Interviewer: The target is an HCP-like protein from Rhizophagus irregularis, possibly just one domain, and the binder is an antibody Fv, numbered sequentially along each chain.

Target sequence: MYTADLGHNKAQYNLALMYKDGEGVEKDYNKTFEFSKRSAEGKYYRGVLQLGICYYEGIGTSVNKQKGYELIQEAKILEKRRTK

Starting Fv: VH: DVQLQESGPSLVKPSQTLSLTCSVTGDSVTSGHWSWIRKFPGNRLEYMGYVAKDGGAVYNPSLKSRISITRDTSKNQYYLDLNSVTTEDTATYYCANNGGSYWGQGTLVTVSA VL: DIVLTQSPATLSVTPGNSVSLSCRASQSIKQLLHWYQQKSHESPRLLIKFADILMSGIPSRFSGSGSGTDFTLSINSVETEDFGMYFCQQVGDDNYTFGGGTKLEIK

What does the site look like?

Designer: It is largely helical, presenting Leu49, Tyr56, Glu57, Lys65, Tyr69, Ile72, Gln73 and Lys76, mostly to VL. VH meets Lys27, Tyr29 and a loop from Gly58 to Val63. Nothing here is measured in a lab: the structures are predicted, and each effect is judged from the modelled interface. Each mutant is compared with the template, the best design so far.

Interviewer: What happens with VH G99Q in CDR-H3 and VL K49E in the framework?

Designer: The pair is expected to reduce affinity sharply. VL Lys49 forms a salt bridge with target Glu57, whereas glutamate only grazes target Ile53 and brings a like charge to the area. VH Gln99 merely brushes target Lys20 and Glu57. The lost bridge is a plausible cause, though the replacements are not separated.

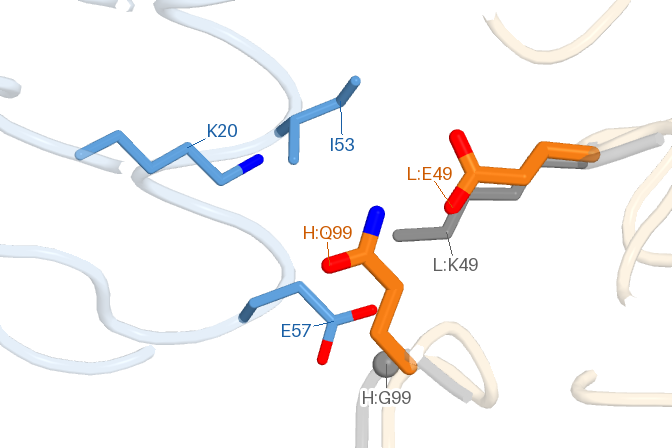
VL K49E and VH G99Q with target Lys20, Ile53 and Glu57; old side chains are gray, new ones orange and target residues blue. In every panel, a dashed line is a polar contact in that particular model; a bond that most other predictions lack is treated as absent in the text.

Interviewer: And VH N98R with VL G92L, in the two CDR3 loops?

Designer: This is a better predicted binder and becomes the template. VH Asn98 has no steady contact, but the longer arginine hydrogen-bonds to the backbone of target Glu57, as VH His33 now does too. VL Leu92 lightly touches target Tyr56 and Lys65. The added bonds may explain the gain.

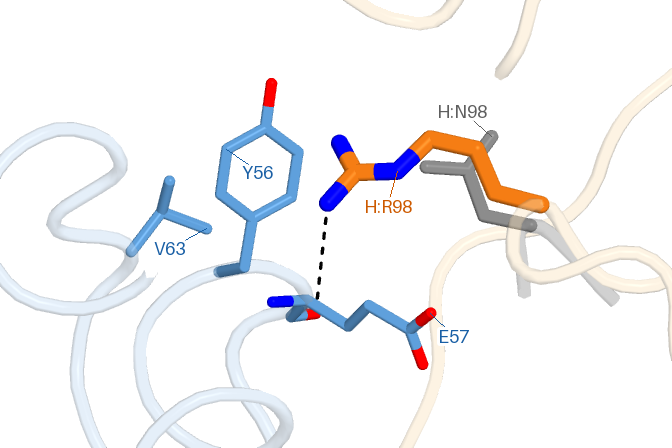
VH N98R with target Tyr56, Glu57 and Val63.

Interviewer: How about VH G99D with VL Y96W in CDR-L3?

Designer: Predicted affinity falls steeply. VH Asp99 presses an acid against target Glu57, and VL Trp96 lacks the hydroxyl that lets tyrosine hydrogen-bond to target Lys65. Although VH His33 gains contact with target Gly58, VH Lys53 loses its bonds to that loop's backbone.

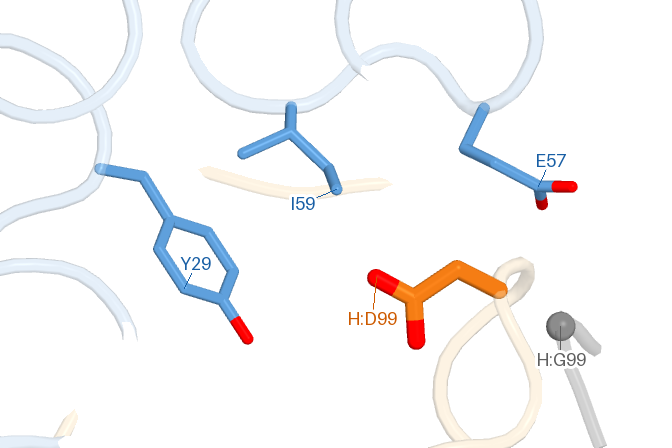
VH G99D with target Tyr29, Glu57 and Ile59.

Interviewer: What about VH H33S and VL K30G, in the CDR1 loops?

Designer: They make a much poorer predicted binder, with no reliable binding position. In the template, VH His33 bonds to the target Glu57 backbone and VL Lys30 lies against target Tyr69. The shorter residues presumably reach neither.

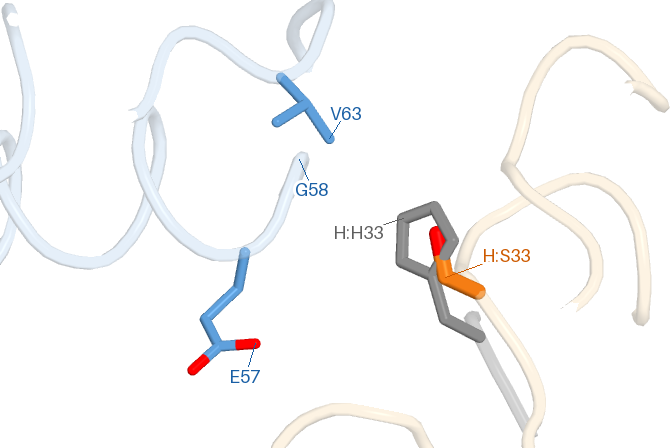
VH H33S with target Glu57, Gly58 and Val63.

Interviewer: Suppose we combine VH S31N, VH G99Y and VL Y96F.

Designer: A large loss of affinity is expected, and the complex cannot be modelled with confidence. VH Ser31 normally rests on target Tyr29, and phenylalanine cannot make VL Tyr96's bond to target Lys65. Glutamine, aspartate and tyrosine at VH 99 all appear in poorer mutants, hinting at little room beside target Glu57, but none is tested alone.

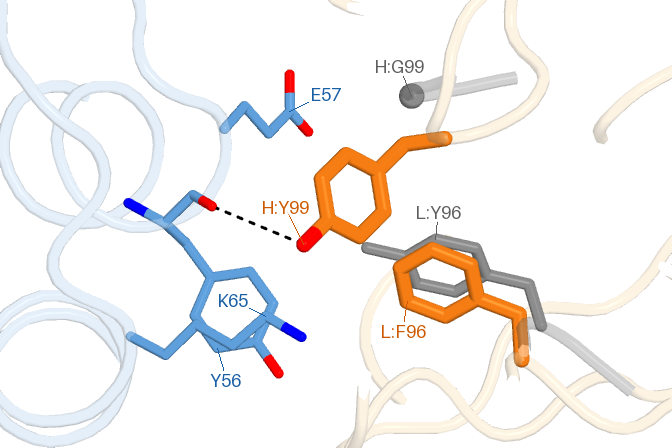
VH G99Y and VL Y96F with target Tyr56, Glu57 and Lys65.

Interviewer: And VL Y96F alongside VH D27N and VL L32G?

Designer: That too is a far poorer predicted binder, with its placement uncertain. Besides removing the hydroxyl, it alters VH Asp27, which hydrogen-bonds to target Tyr29, and strips away the VL Leu32 side chain lying against target Tyr56 and Tyr69. Any of these could matter.

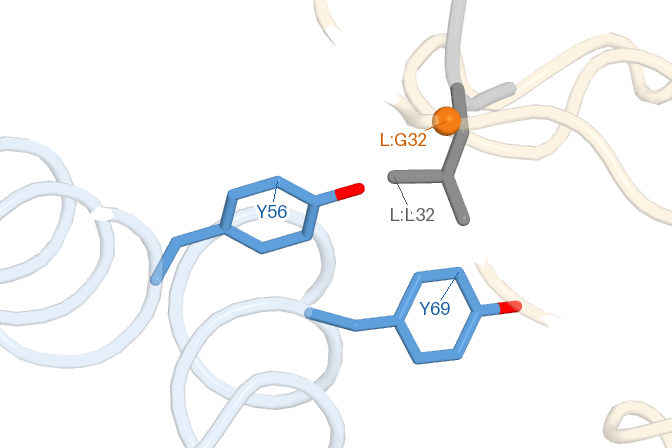
VL L32G with target Tyr56 and Tyr69.

Interviewer: What do VH T30S and H33Y do in CDR-H1?

Designer: They are expected to enhance affinity, and both are carried forward. VH Tyr33 trades histidine's bond to the target Glu57 backbone for packing against target Gly58 and Val63, a compact surface that plausibly suits a broad ring. VH 30 has no steady contact either way, so tyrosine is the likelier contributor.

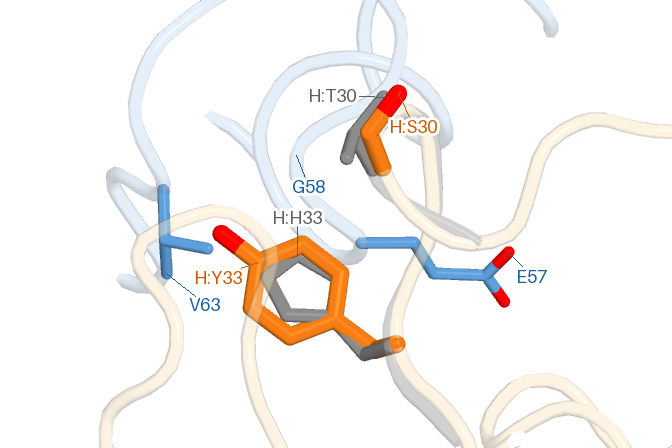
VH H33Y and T30S with target Glu57, Gly58 and Val63.

Interviewer: Then VH Y33S, with VH Y102K in CDR-H3?

Designer: Expected affinity is greatly reduced. VH Ser33 gives up the ring's packing, and VH Lys102 loses a faint touch on target Asp21. The bonds from VH Arg98 to target Glu57 and VL Tyr96 to target Lys65 also disappear, and the arginine sits near that like-charged lysine.

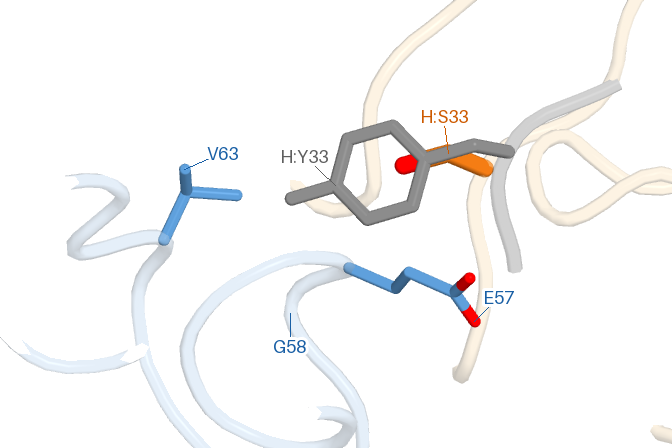
VH Y33S with target Glu57, Gly58 and Val63.

Interviewer: How does VH Y102N fare with VL K30M?

Designer: It is a much poorer predicted binder, without a dependable docking arrangement. VH Tyr102 only skims target Asp21, and methionine might seem able to copy VL Lys30's packing against target Tyr69. The template's contacts don't explain so large a drop.

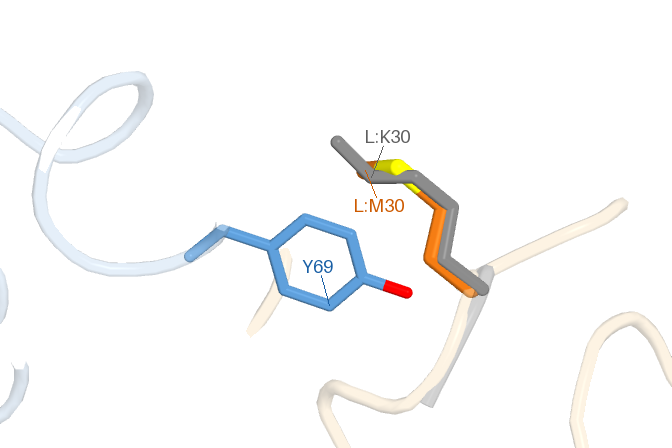
VL K30M with target Tyr69, the mutant laid onto the earlier design's pose.

Interviewer: What about VL F50M and I53Y in CDR-L2?

Designer: These are expected to reduce affinity substantially. VL Met50 still meets target Tyr56 and Ile72 but loses the backbone bond to target Lys76. VL Tyr53 keeps target Leu49, gains target Ile53 and bonds to target Tyr13, yet leaves Lys76. Both CDR1 loops also shed contacts, suggesting that the new shapes shift the whole fit.

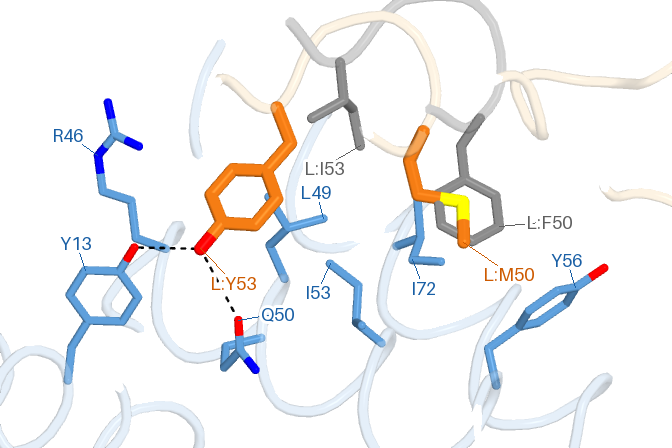
VL F50M and I53Y with target Tyr13, Leu49, Ile53, Tyr56 and Ile72.

Interviewer: Take VH G32I, VH D54N in CDR-H2, and VL L32A.

Designer: Together they give a better predicted binder, which becomes the template. VH Ile32 adds nonpolar packing against target Tyr29 where glycine has none, while VH 54 stays without steady contact. VL Ala32 only grazes target Tyr56 and Tyr69, but VL Gln31 now leans on Tyr69 and VL Asp93 makes a backbone bond to target Lys65. Perhaps the smaller residue lets its neighbours settle closer. The gain comes despite VH Tyr33 leaving target Gly58 and VH Arg98 losing its bond.

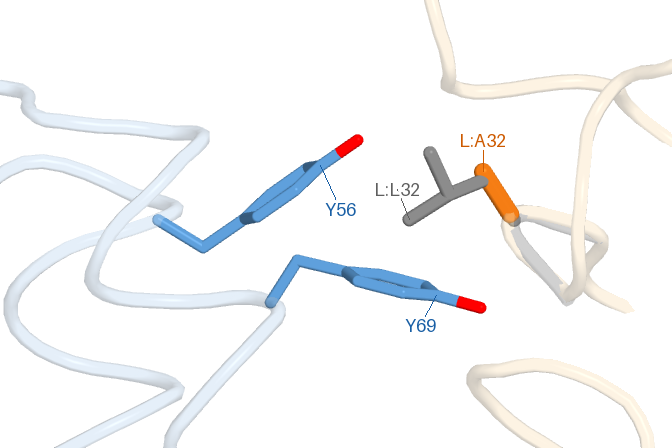
VL L32A with target Tyr56 and Tyr69.

Interviewer: And VH Y33I with VH Y102E?

Designer: Predicted affinity is essentially unchanged, so the template stays. VH Ile33 touches target Val63 more lightly than tyrosine, and VH Glu102 loses contact with target Asp21, while VH Lys53 gains packing against target Gly58. Neither ring appears essential here.

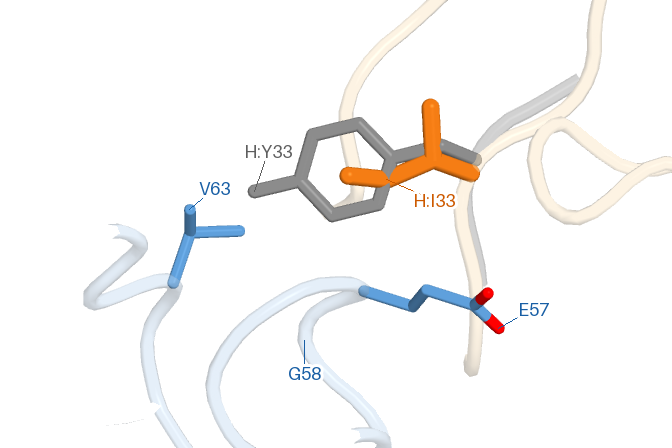
VH Y33I with target Glu57, Gly58 and Val63.

Interviewer: What follows from VH S30T and VL Y96R?

Designer: The mutant is a poorer predicted binder. VH 30 still has no steady contact. VL Arg96 abandons target Lys65 for a salt bridge with target Glu57, which VH Arg98 also engages. Meanwhile VL Lys49 loses its own bridge there, and VL Asp93 its bond to Lys65. The positive groups may be competing for the same acid.

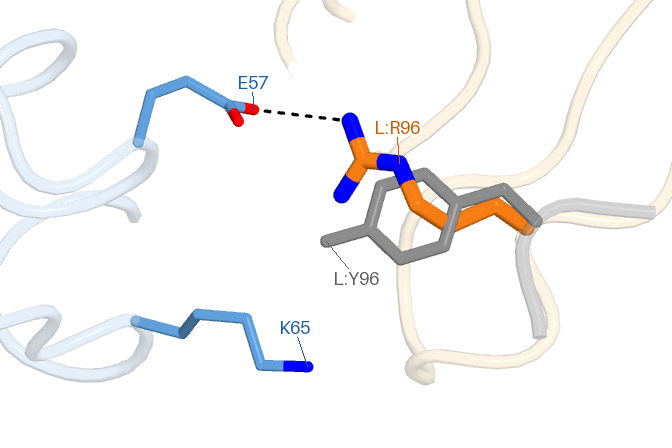
VL Y96R with target Glu57 and Lys65.

Interviewer: How about VH I32E and VL L92V?

Designer: Affinity is expected to decline. VH Glu32 still lies against target Tyr29, and VL Val92 keeps leucine's light contacts with target Tyr56 and Lys65. VH Arg98 even regains its backbone bond. The contacts offer no clear reason, though a carboxylate may suit an aromatic surface less well than isoleucine does.

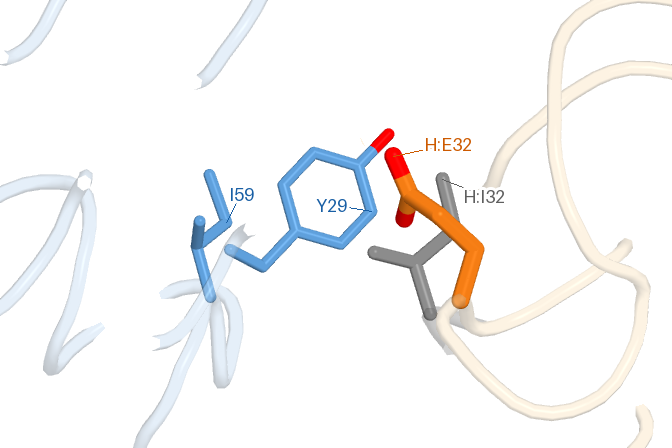
VH I32E with target Tyr29 and Ile59.

Interviewer: And VL Q31H, A32W and D52Q together?

Designer: The result is a far poorer predicted binder that cannot be placed reliably. In the template, VL Gln31 hydrogen-bonds to target Tyr69, Gln73 and Lys76, and VL Asp52 pairs with Lys76. The replacements probably disturb that network, and tryptophan may crowd target Tyr56 and Tyr69.

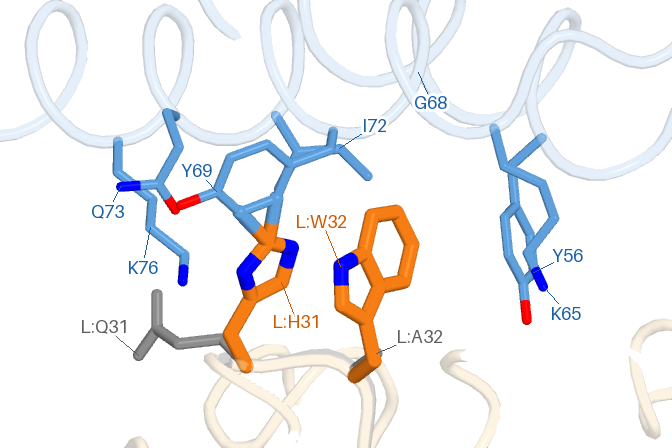
VL Q31H and A32W with target Tyr56, Tyr69, Gln73 and Lys76.

Interviewer: What of VH D27E, VH S31A and VL L92F?

Designer: They are expected to reduce affinity. VH Glu27 and Ala31 both stay against target Tyr29, but the longer acid loses aspartate's hydrogen bond to it and its salt bridge with target Lys27. VL Phe92 adds a backbone bond to target Lys65, and VH gains packing elsewhere, while VL Gln31 loses some. Polar geometry may matter more here than extra contact.

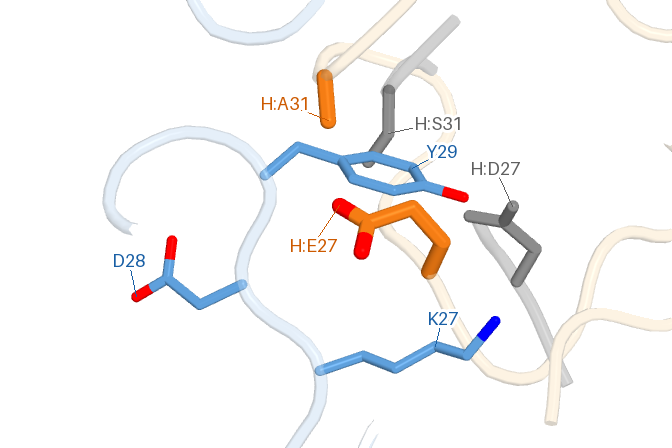
VH D27E and S31A with target Lys27, Asp28 and Tyr29.

Interviewer: Which design is best overall?

Designer: The one carrying VH T30S, G32I, H33Y, D54N and N98R with VL L32A and G92L. It is a far better predicted binder than the start, with a confidently modelled interface.

Final Fv: VH: DVQLQESGPSLVKPSQTLSLTCSVTGDSVSSIYWSWIRKFPGNRLEYMGYVAKNGGAVYNPSLKSRISITRDTSKNQYYLDLNSVTTEDTATYYCANRGGSYWGQGTLVTVSA VL: DIVLTQSPATLSVTPGNSVSLSCRASQSIKQALHWYQQKSHESPRLLIKFADILMSGIPSRFSGSGSGTDFTLSINSVETEDFGMYFCQQVLDDNYTFGGGTKLEIK

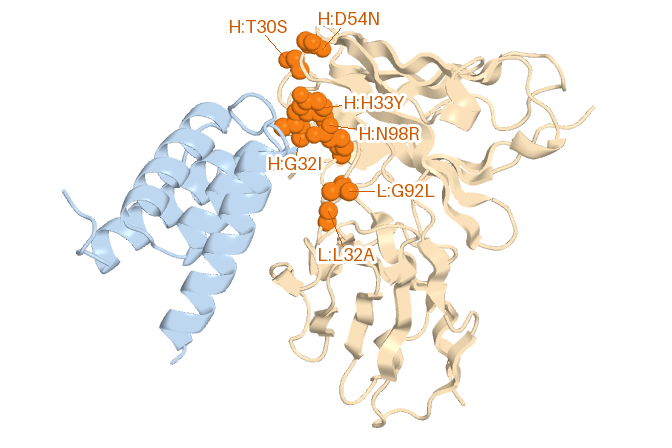
The whole final complex, with the target pale blue, the binder pale orange and side chains that differ from the start as orange spheres.

Interviewer: So what does this target want from a binder?

Designer: The predictions favor matched charges: VH Asp27 for target Lys27, VL Lys49 for Glu57, VL Asp52 for Lys76 and VL Asp94 for Lys65. Hydrogen bonds come from VL Tyr96 to target Lys65, VL Gln31 to the helix around Gln73, and VH Lys53 to the Gly58 and Thr61 backbone.

For packing, they favor a nonpolar VH 32 against target Tyr29, tyrosine or isoleucine at VH 33 near Val63, VL Lys30 along Tyr69, and VL Phe50 and Ile53 over the Leu49, Tyr56 and Ile72 patch.

They disfavor acids facing target Glu57, another positive charge at VL 96, larger residues than glycine at VH 99, serine at VH 33, and glycine or tryptophan at VL 32, where alanine is accommodated. Since every mutant combines replacements, each of these preferences remains an inference.